# Side-chain edits to a minibinder against a glutathione transferase

This site on a glutathione transferase from Panheteroptera poses a mixed chemical problem. Aromatic rings lie among lysines and exposed backbone groups, so a binder must cover nonpolar surface without leaving polar groups unpaired. All structures and binding outcomes here come from computed predictions of the interface, not from measurement.

Target sequence: MAEMKDIKLTYFNIMGLGETLRFMLSYMGKEFEDFRIATFQEWITKHKKNMPFGKLPLLEIDGKPYHQTMALCRWLAKKCDLAGDNDDEALEIDMMMDSFSDFRSMVWSYFYNSDKENKQRIRPRIIEEITPFYLKKFDEKIKEEGYLANRKLSWVDIYFVAVLGYFSFMIESDICSTYENIRDLRDRVHAIPNIKKWVERRPETHW

Starting 72-residue minibinder: SSEEKIKETVKEIADSLESLNSDGSDDSPFAGVTEEDVLKTVKELAENEGISVEEALEKVLQYVKSGELFIV

Predicted structure:
């Protein structure tokens, strides 16, 4: 595996999307600097202008900046046998990840909606219709195959599990208390030795 | 007045940030952000980028409104 040195992850002091990379790097046994921006003012005035598209997370390896959590997780997965055994399996992983990305975009349209009236108006569709539709499908997939793709662990499982707390916060309910197969996948991913160590030592945040 | 419009927009930004921290948690970069904090941030941004306070205010408002605040 190619040597990766001087790894620094820049994100907020939350799990969010940054946790996907923290999980992947931990899975791979890589040490990394977990740099967490503390305040809105620090983000806006000091860091945002230095990001490739003004967004986080940023992953620096030997000083070279990388971004986009899906692209990075897929790229890292190829280095540790989590990206499927062939093109067909890689397609299955991507279909599930893209479906989750569609779901994420809809939840984001609600959660990050800064217009309080509009947020309240769309809330029933997002929380009561869209969310159970997608979560049930993911839960049924895990029930049927044990994982989100290919009947074996891949980066989409790591990604999905890493953001469960973040999504539970955004949708205002505990996903794992409602969807037993998703809970089982979380428990299995959290039991992976290097991820377990990370989860035990990481800062505690609500989302 | 332009001063009143600035005050209204600063309040809009602060209210929008408060809505992102619905449980009152202190572990969010948006926790406890006041109108004074927003104005200070906007003025510092304006100075750092060499733009007017009005321009910086509009940039911050658009970051909050467009969902460009922090995610990829």

Each variant is made from, and compared with, the best design so far, called the parent.

## Ser16Phe, Pro29Asp, Phe70Leu and Ile71Leu

Binding is modelled for this four-edit variant, and the result is approximate parity with the parent, which is retained. Binder Phe16 reaches target Tyr112, and Leu71 settles against target Trp108 and Tyr112. However, Leu70 loses target Trp207, and Asp29 exchanges proline's contacts with target Phe12, Thr39 and Phe40 for a hydrogen bond to the target Asn13 backbone. Gains and losses may cancel.

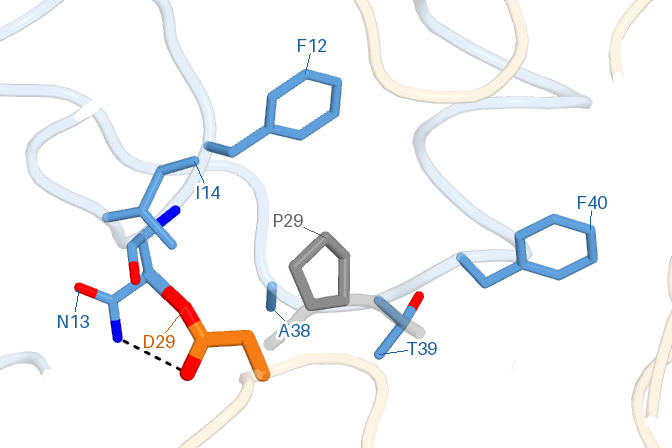
Pro29Asp, with the old side chain gray and the new one orange, near target Phe12, Asn13 and Phe40 in blue. The close-ups each come from a single predicted structure, whose polar contacts are dashed; a bond that most other predictions lack is treated as absent in the text.

## Leu69Asp

With Leu69Asp on the binder, predicted affinity increases. In helix 3, leucine's backbone hydrogen bond to target Trp43 gives way to a salt bridge from aspartate to target Lys48. Pairing that positive charge plausibly outweighs the loss of binder Glu68's backbone bond to the same lysine. The edit is carried forward.

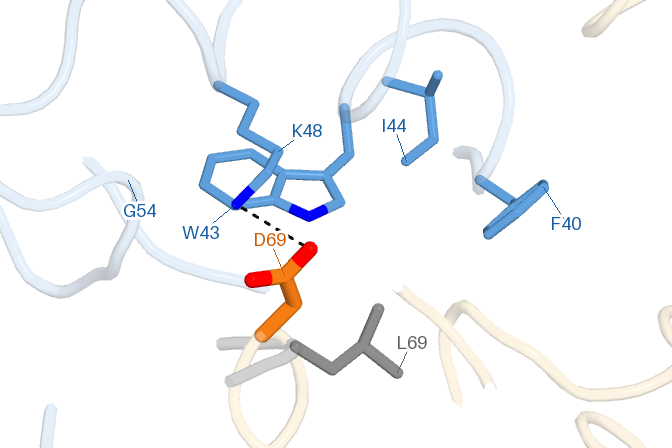
Leu69Asp beside target Trp43 and Lys48.

## Phe70Trp

Following Phe70Trp, the binder is predicted to bind about as strongly as before. In the current parent, this helix 3 phenylalanine touches target Phe40. The larger indole also reaches target Phe12 and Trp43, and its backbone pairs with target Leu56. Losses elsewhere, including binder Phe30 against target Phe12, may offset this. The parent stays.

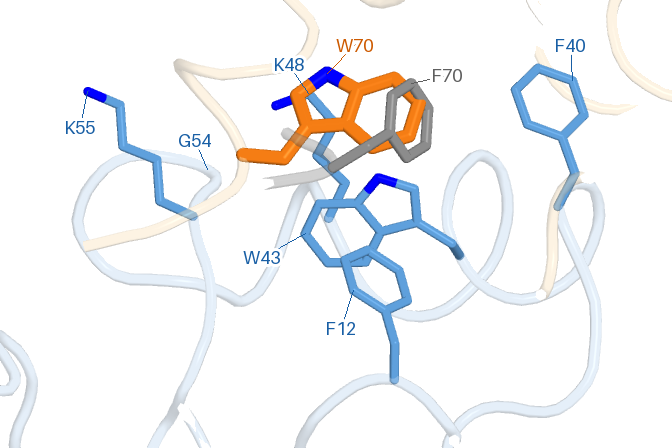
Phe70Trp among target Phe12, Phe40 and Trp43, with the old binder laid onto the new pose.

## Asp27Thr and Asp69Asn

After Asp27Thr and Asp69Asn, the target is expected to be bound about as well as by the parent. Binder loop residue 27 trades hydrogen bonds to target His206 for contact with target Phe111, while Asn69 loses the salt bridge and finds no stable partner. New contacts from binder Pro29 and Phe30 to target Ile14 and Trp43, respectively, may compensate. Neither edit is kept.

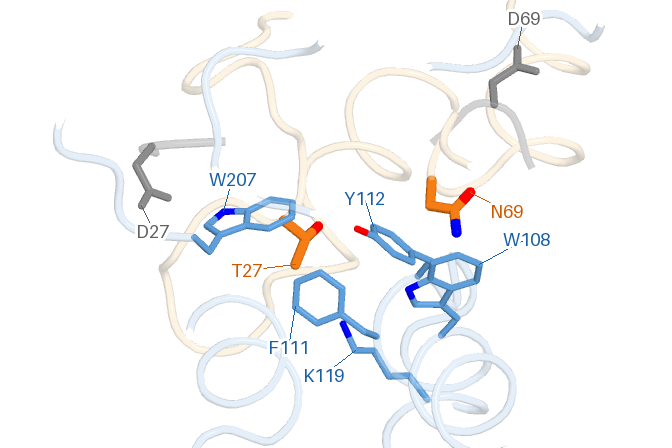
Asp27Thr and Asp69Asn with target Phe111, Tyr112 and Trp207, the old binder overlaid on the new pose.

## Ser22Lys, Pro29Val, Val64Ile and Asp69Phe

The binder with these edits is a weaker predicted hit, and the parent stays. Binder Phe69 lies against target Phe40, Trp43 and Ile44 but cannot form a salt bridge, and Ile64 loses valine's contact with target Phe40. In the binder loop, Val29 adds target Thr39, while Lys22 has no lasting partner. No single edit can be assigned the loss.

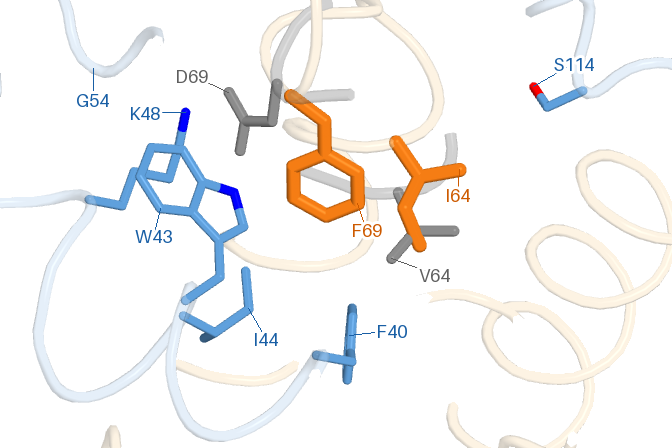
Asp69Phe and Val64Ile with target Phe40, Trp43, Lys48 and Ser114.

## Ile71Thr

Modelled binding of the Ile71Thr variant is roughly level with the parent. Both side chains, in the binder's C-terminal tail, rest against target Trp108 and Tyr112. Threonine is also branched at its beta carbon, which may preserve the fit despite its polarity. The edit is not adopted.

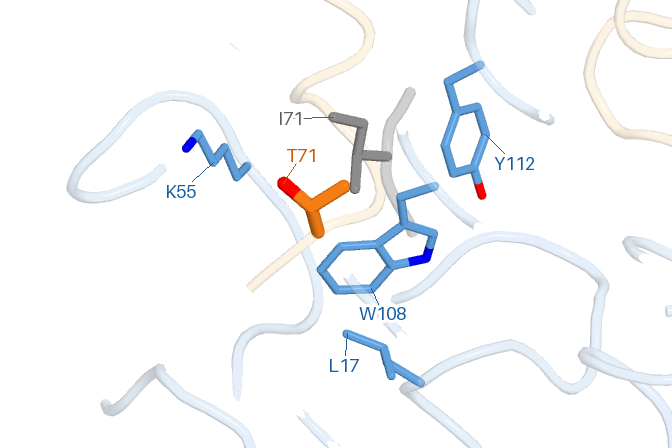
Ile71Thr beside target Trp108 and Tyr112.

## Ser19Glu, Asp23Pro, Lys40Glu and Phe70Trp

With these edits, predicted affinity rises above the parent's. Glu19, in binder helix 1, adds a salt bridge to target Lys119, where serine offers only a backbone hydrogen bond. Pro23 extends the loop's contact from target Phe169 to Phe111 and Glu172. Binder Trp70 again spans the aromatic cluster, while Glu40 in helix 2 largely releases target Gln41. Since Phe70Trp alone is neutral, the gain probably needs at least one of the other edits. All four are carried forward.

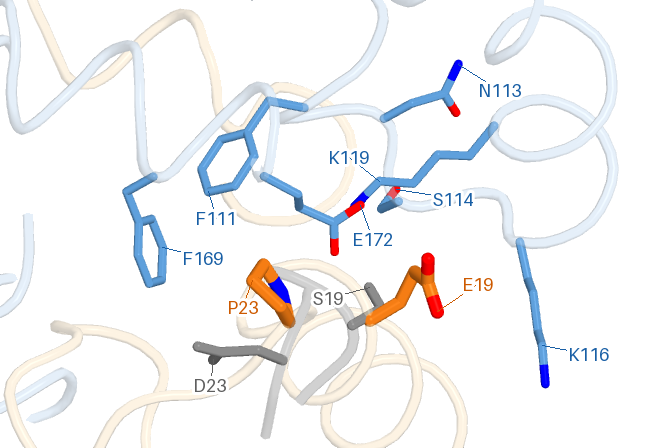
Ser19Glu and Asp23Pro near target Phe111, Lys116, Lys119 and Phe169.

## Val72Gln

Following Val72Gln, the binder is predicted to bind more strongly. Its terminal residue keeps valine's backbone pairing with target Leu56 and Thr69 and adds hydrogen bonds to target His67 and Gln68. The longer amide side chain appears to suit this polar patch. This variant becomes the parent.

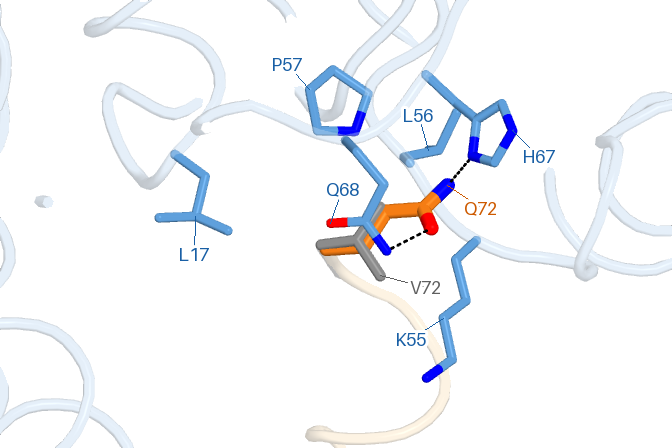
Val72Gln near target Leu56, His67 and Gln68.

## Asp27Asn and Gly67Ala

After Asp27Asn and Gly67Ala, the target is expected to be bound better than by the parent. The edited residues' own contacts do not explain this: Asn27 keeps target Thr205 but loses the hydrogen bonds to His206, and Ala67 in helix 3 loses glycine's backbone bond to target Tyr112. The benefit may be indirect, as binder Asp69 gains a salt bridge to target Lys55 and binder Phe30 meets target Trp207. Both edits are kept.

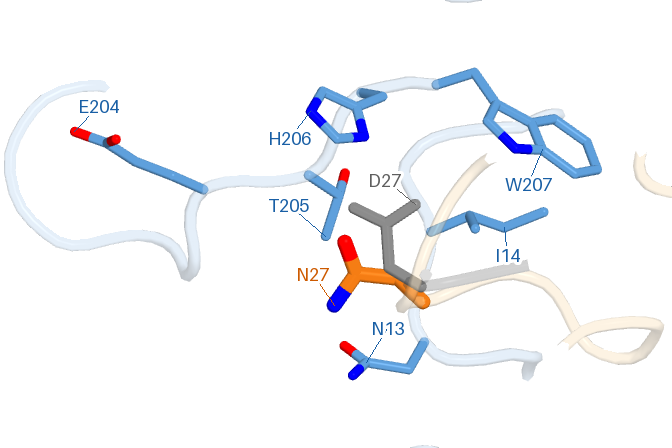
Asp27Asn beside target Thr205, His206 and Trp207.

## Val33Phe

The binder with Val33Phe is a far weaker predicted hit. Valine in this loop touches target Phe40, whereas phenylalanine also reaches target Thr39 and Gln41. Its bulk may displace neighbors, since binder Thr41 loses target Phe40 and the salt bridge to target Lys55 disappears. Valine is retained.

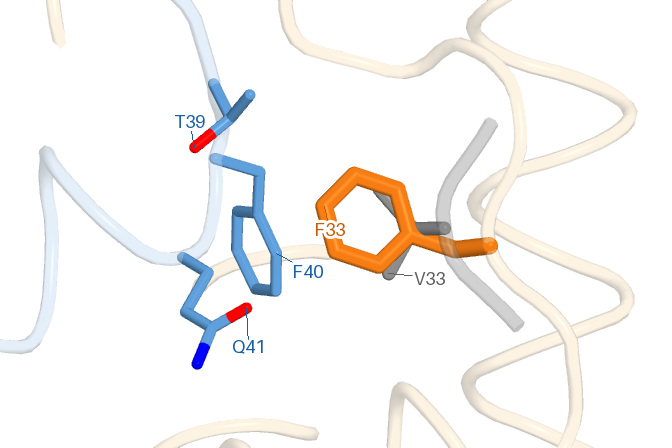
Val33Phe beside target Thr39, Phe40 and Gln41.

## Glu19Ser, Glu49Lys, Ile71Lys and Gln72Leu

Binding is computed for this variant, and the result is a large loss. Binder Ser19 gives up the salt bridge to target Lys119, and Leu72 loses the hydrogen bonds to target Leu56, Gln68 and Thr69. Binder Lys71 still meets target Trp108 and Tyr112, while position 49 in helix 2 makes no consistent contact in either form. Lost polar pairing is a likely cause, though no edit is isolated. The parent stays.

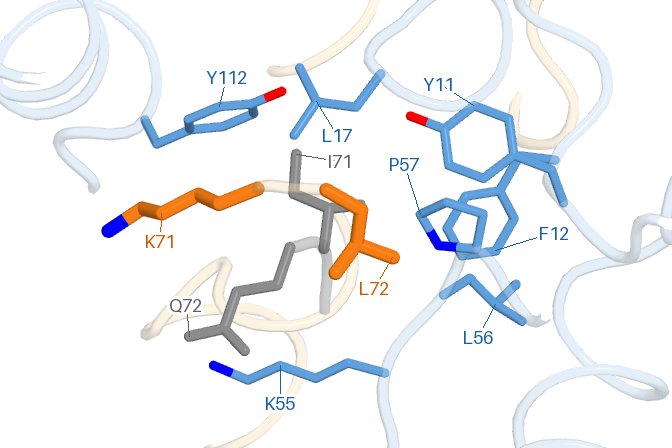
Gln72Leu and Ile71Lys with target Tyr11, Lys55, Leu56 and Tyr112.

## Tyr63Asp, Lys65Asn, Asp69Asn and Trp70Phe

With these helix 3 edits, predicted affinity falls sharply. Binder Asp63 loses tyrosine's contact with target Ile44, Phe70 no longer reaches target Phe40, and Asn69 forfeits the salt bridge to target Lys55. A new backbone bond from Asn65 to target Ser114 apparently cannot offset the combined loss of nonpolar cover and charge pairing. None is kept.

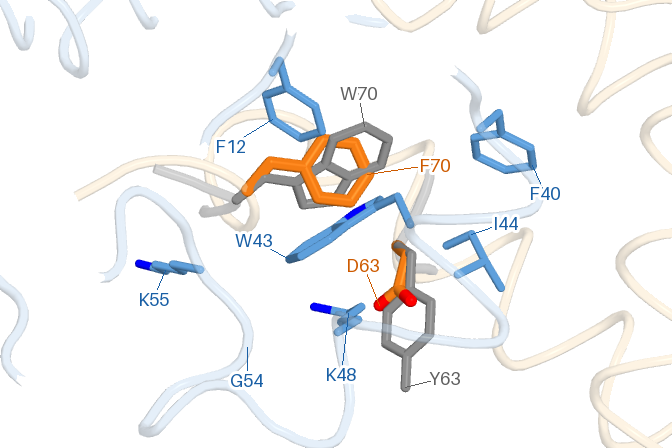
Trp70Phe and Tyr63Asp among target Phe12, Phe40, Trp43, Ile44 and Lys48.

## Ser16Tyr and Pro29Trp

Following Ser16Tyr and Pro29Trp, the binder is predicted to bind much more weakly. Tyr16 in helix 1 hydrogen-bonds to the backbone of target Ser114, which serine only grazes. Trp29 adds target Ile14 to proline's partners, Phe12 and Trp207. Yet binder Glu19 and Leu20 lose target Ser114, and the bridge to target Lys119 breaks, suggesting that one or both rings disturb the fit. The parent stays.

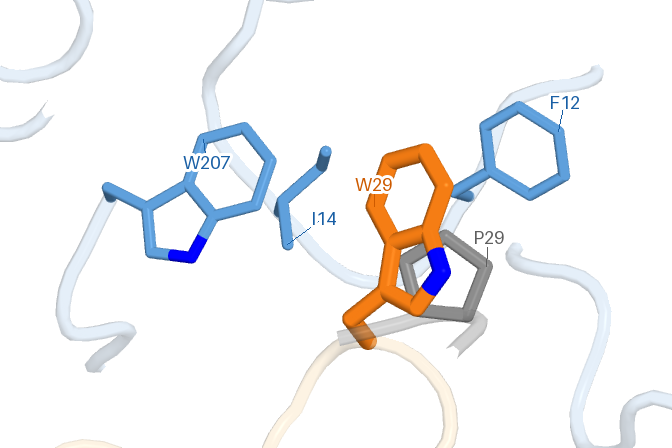
Pro29Trp beside target Phe12, Ile14 and Trp207.

## Asp69Gln

After Asp69Gln, the target is expected to be bound far worse than by the parent. Glutamine hydrogen-bonds to target Lys55 but lacks aspartate's salt bridge, and distant contacts with target Ser114 and Phe169 also lapse. Charge may matter in this parent, but it is unlikely to be the whole explanation, because neutral asparagine is tolerated earlier alongside Asp27Thr. Aspartate is retained.

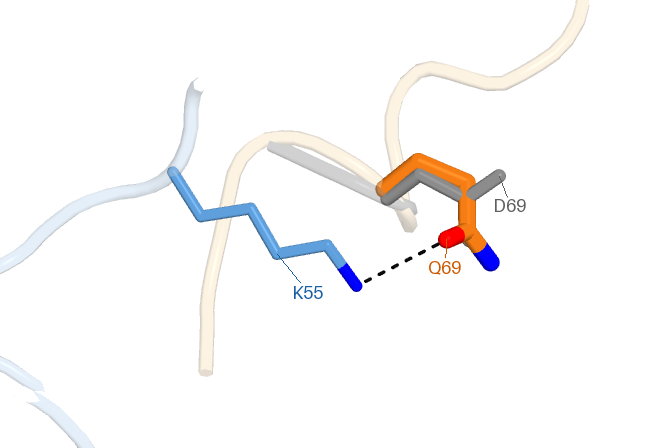
Asp69Gln beside target Lys55.

## Leu17Thr and Asn48Gln

The binder with Leu17Thr and Asn48Gln is a weaker predicted hit. Thr17 in helix 1 still touches target Phe40, and Gln48 in helix 2 keeps the bond to the target Thr45 backbone while adding contact with that residue. These contacts do not explain the decline, though losses elsewhere at target Tyr112, Ser114 and Trp207 may contribute. Neither edit is kept.

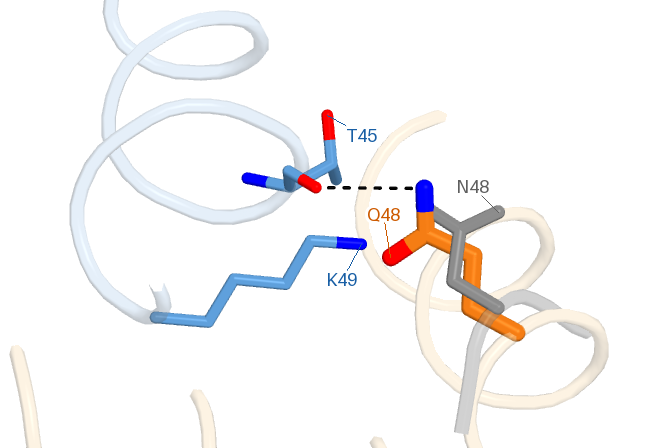
Asn48Gln near target Thr45 and Lys49.

## The design with Ser19Glu, Asp23Pro, Asp27Asn, Lys40Glu, Gly67Ala, Leu69Asp, Phe70Trp and Val72Gln

The best design carries these eight edits. It is predicted to bind far better than the starting design, and its interface is modelled with confidence.

Final sequence: SSEEKIKETVKEIADSLEELNSPGSDNSPFAGVTEEDVLETVKELAENEGISVEEALEKVLQYVKSAEDWIQ

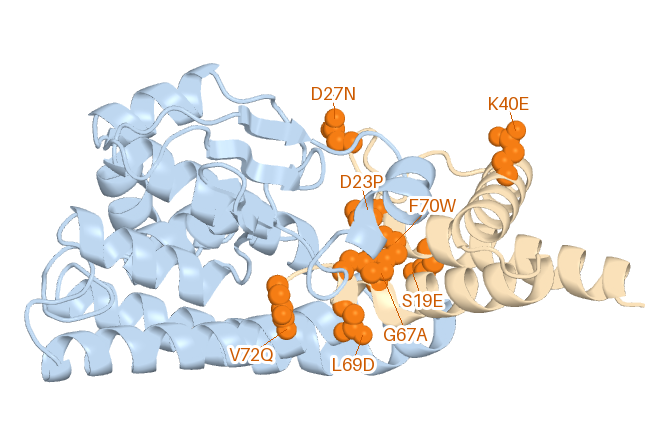
The whole final complex, with the target pale blue, the binder pale orange and side chains that differ from the start as orange spheres.

The predictions favor a nonpolar center bordered by matched polar groups. Binder Leu17, Val33, Val60, Val64 and Trp70 gather around target Phe40, while Leu20, Pro29, Phe30 and Ile71 cover the surface formed by target Trp108, Tyr112 and Trp207. Position 70 is aromatic in every parent, although tryptophan alone brings no gain, and position 71 tolerates threonine in an earlier parent.

Among polar positions, single edits support aspartate at binder 69, near target Lys48 and Lys55, and glutamine at 72, whose side chain bonds to target Gln68 while its backbone pairs with target Leu56 and Thr69. Binder Glu19, facing target Lys119, is supported only in combination, as are the other retained edits.

The predictions disfavor phenylalanine at binder 33, glutamine at 69, large rings at 16 and 29 together, and combinations that strip the salt bridges along with the terminal hydrogen bonds or the aromatic contacts of helix 3. A larger side chain that gains local contacts can still lower predicted affinity, apparently by unsettling the rest of the interface.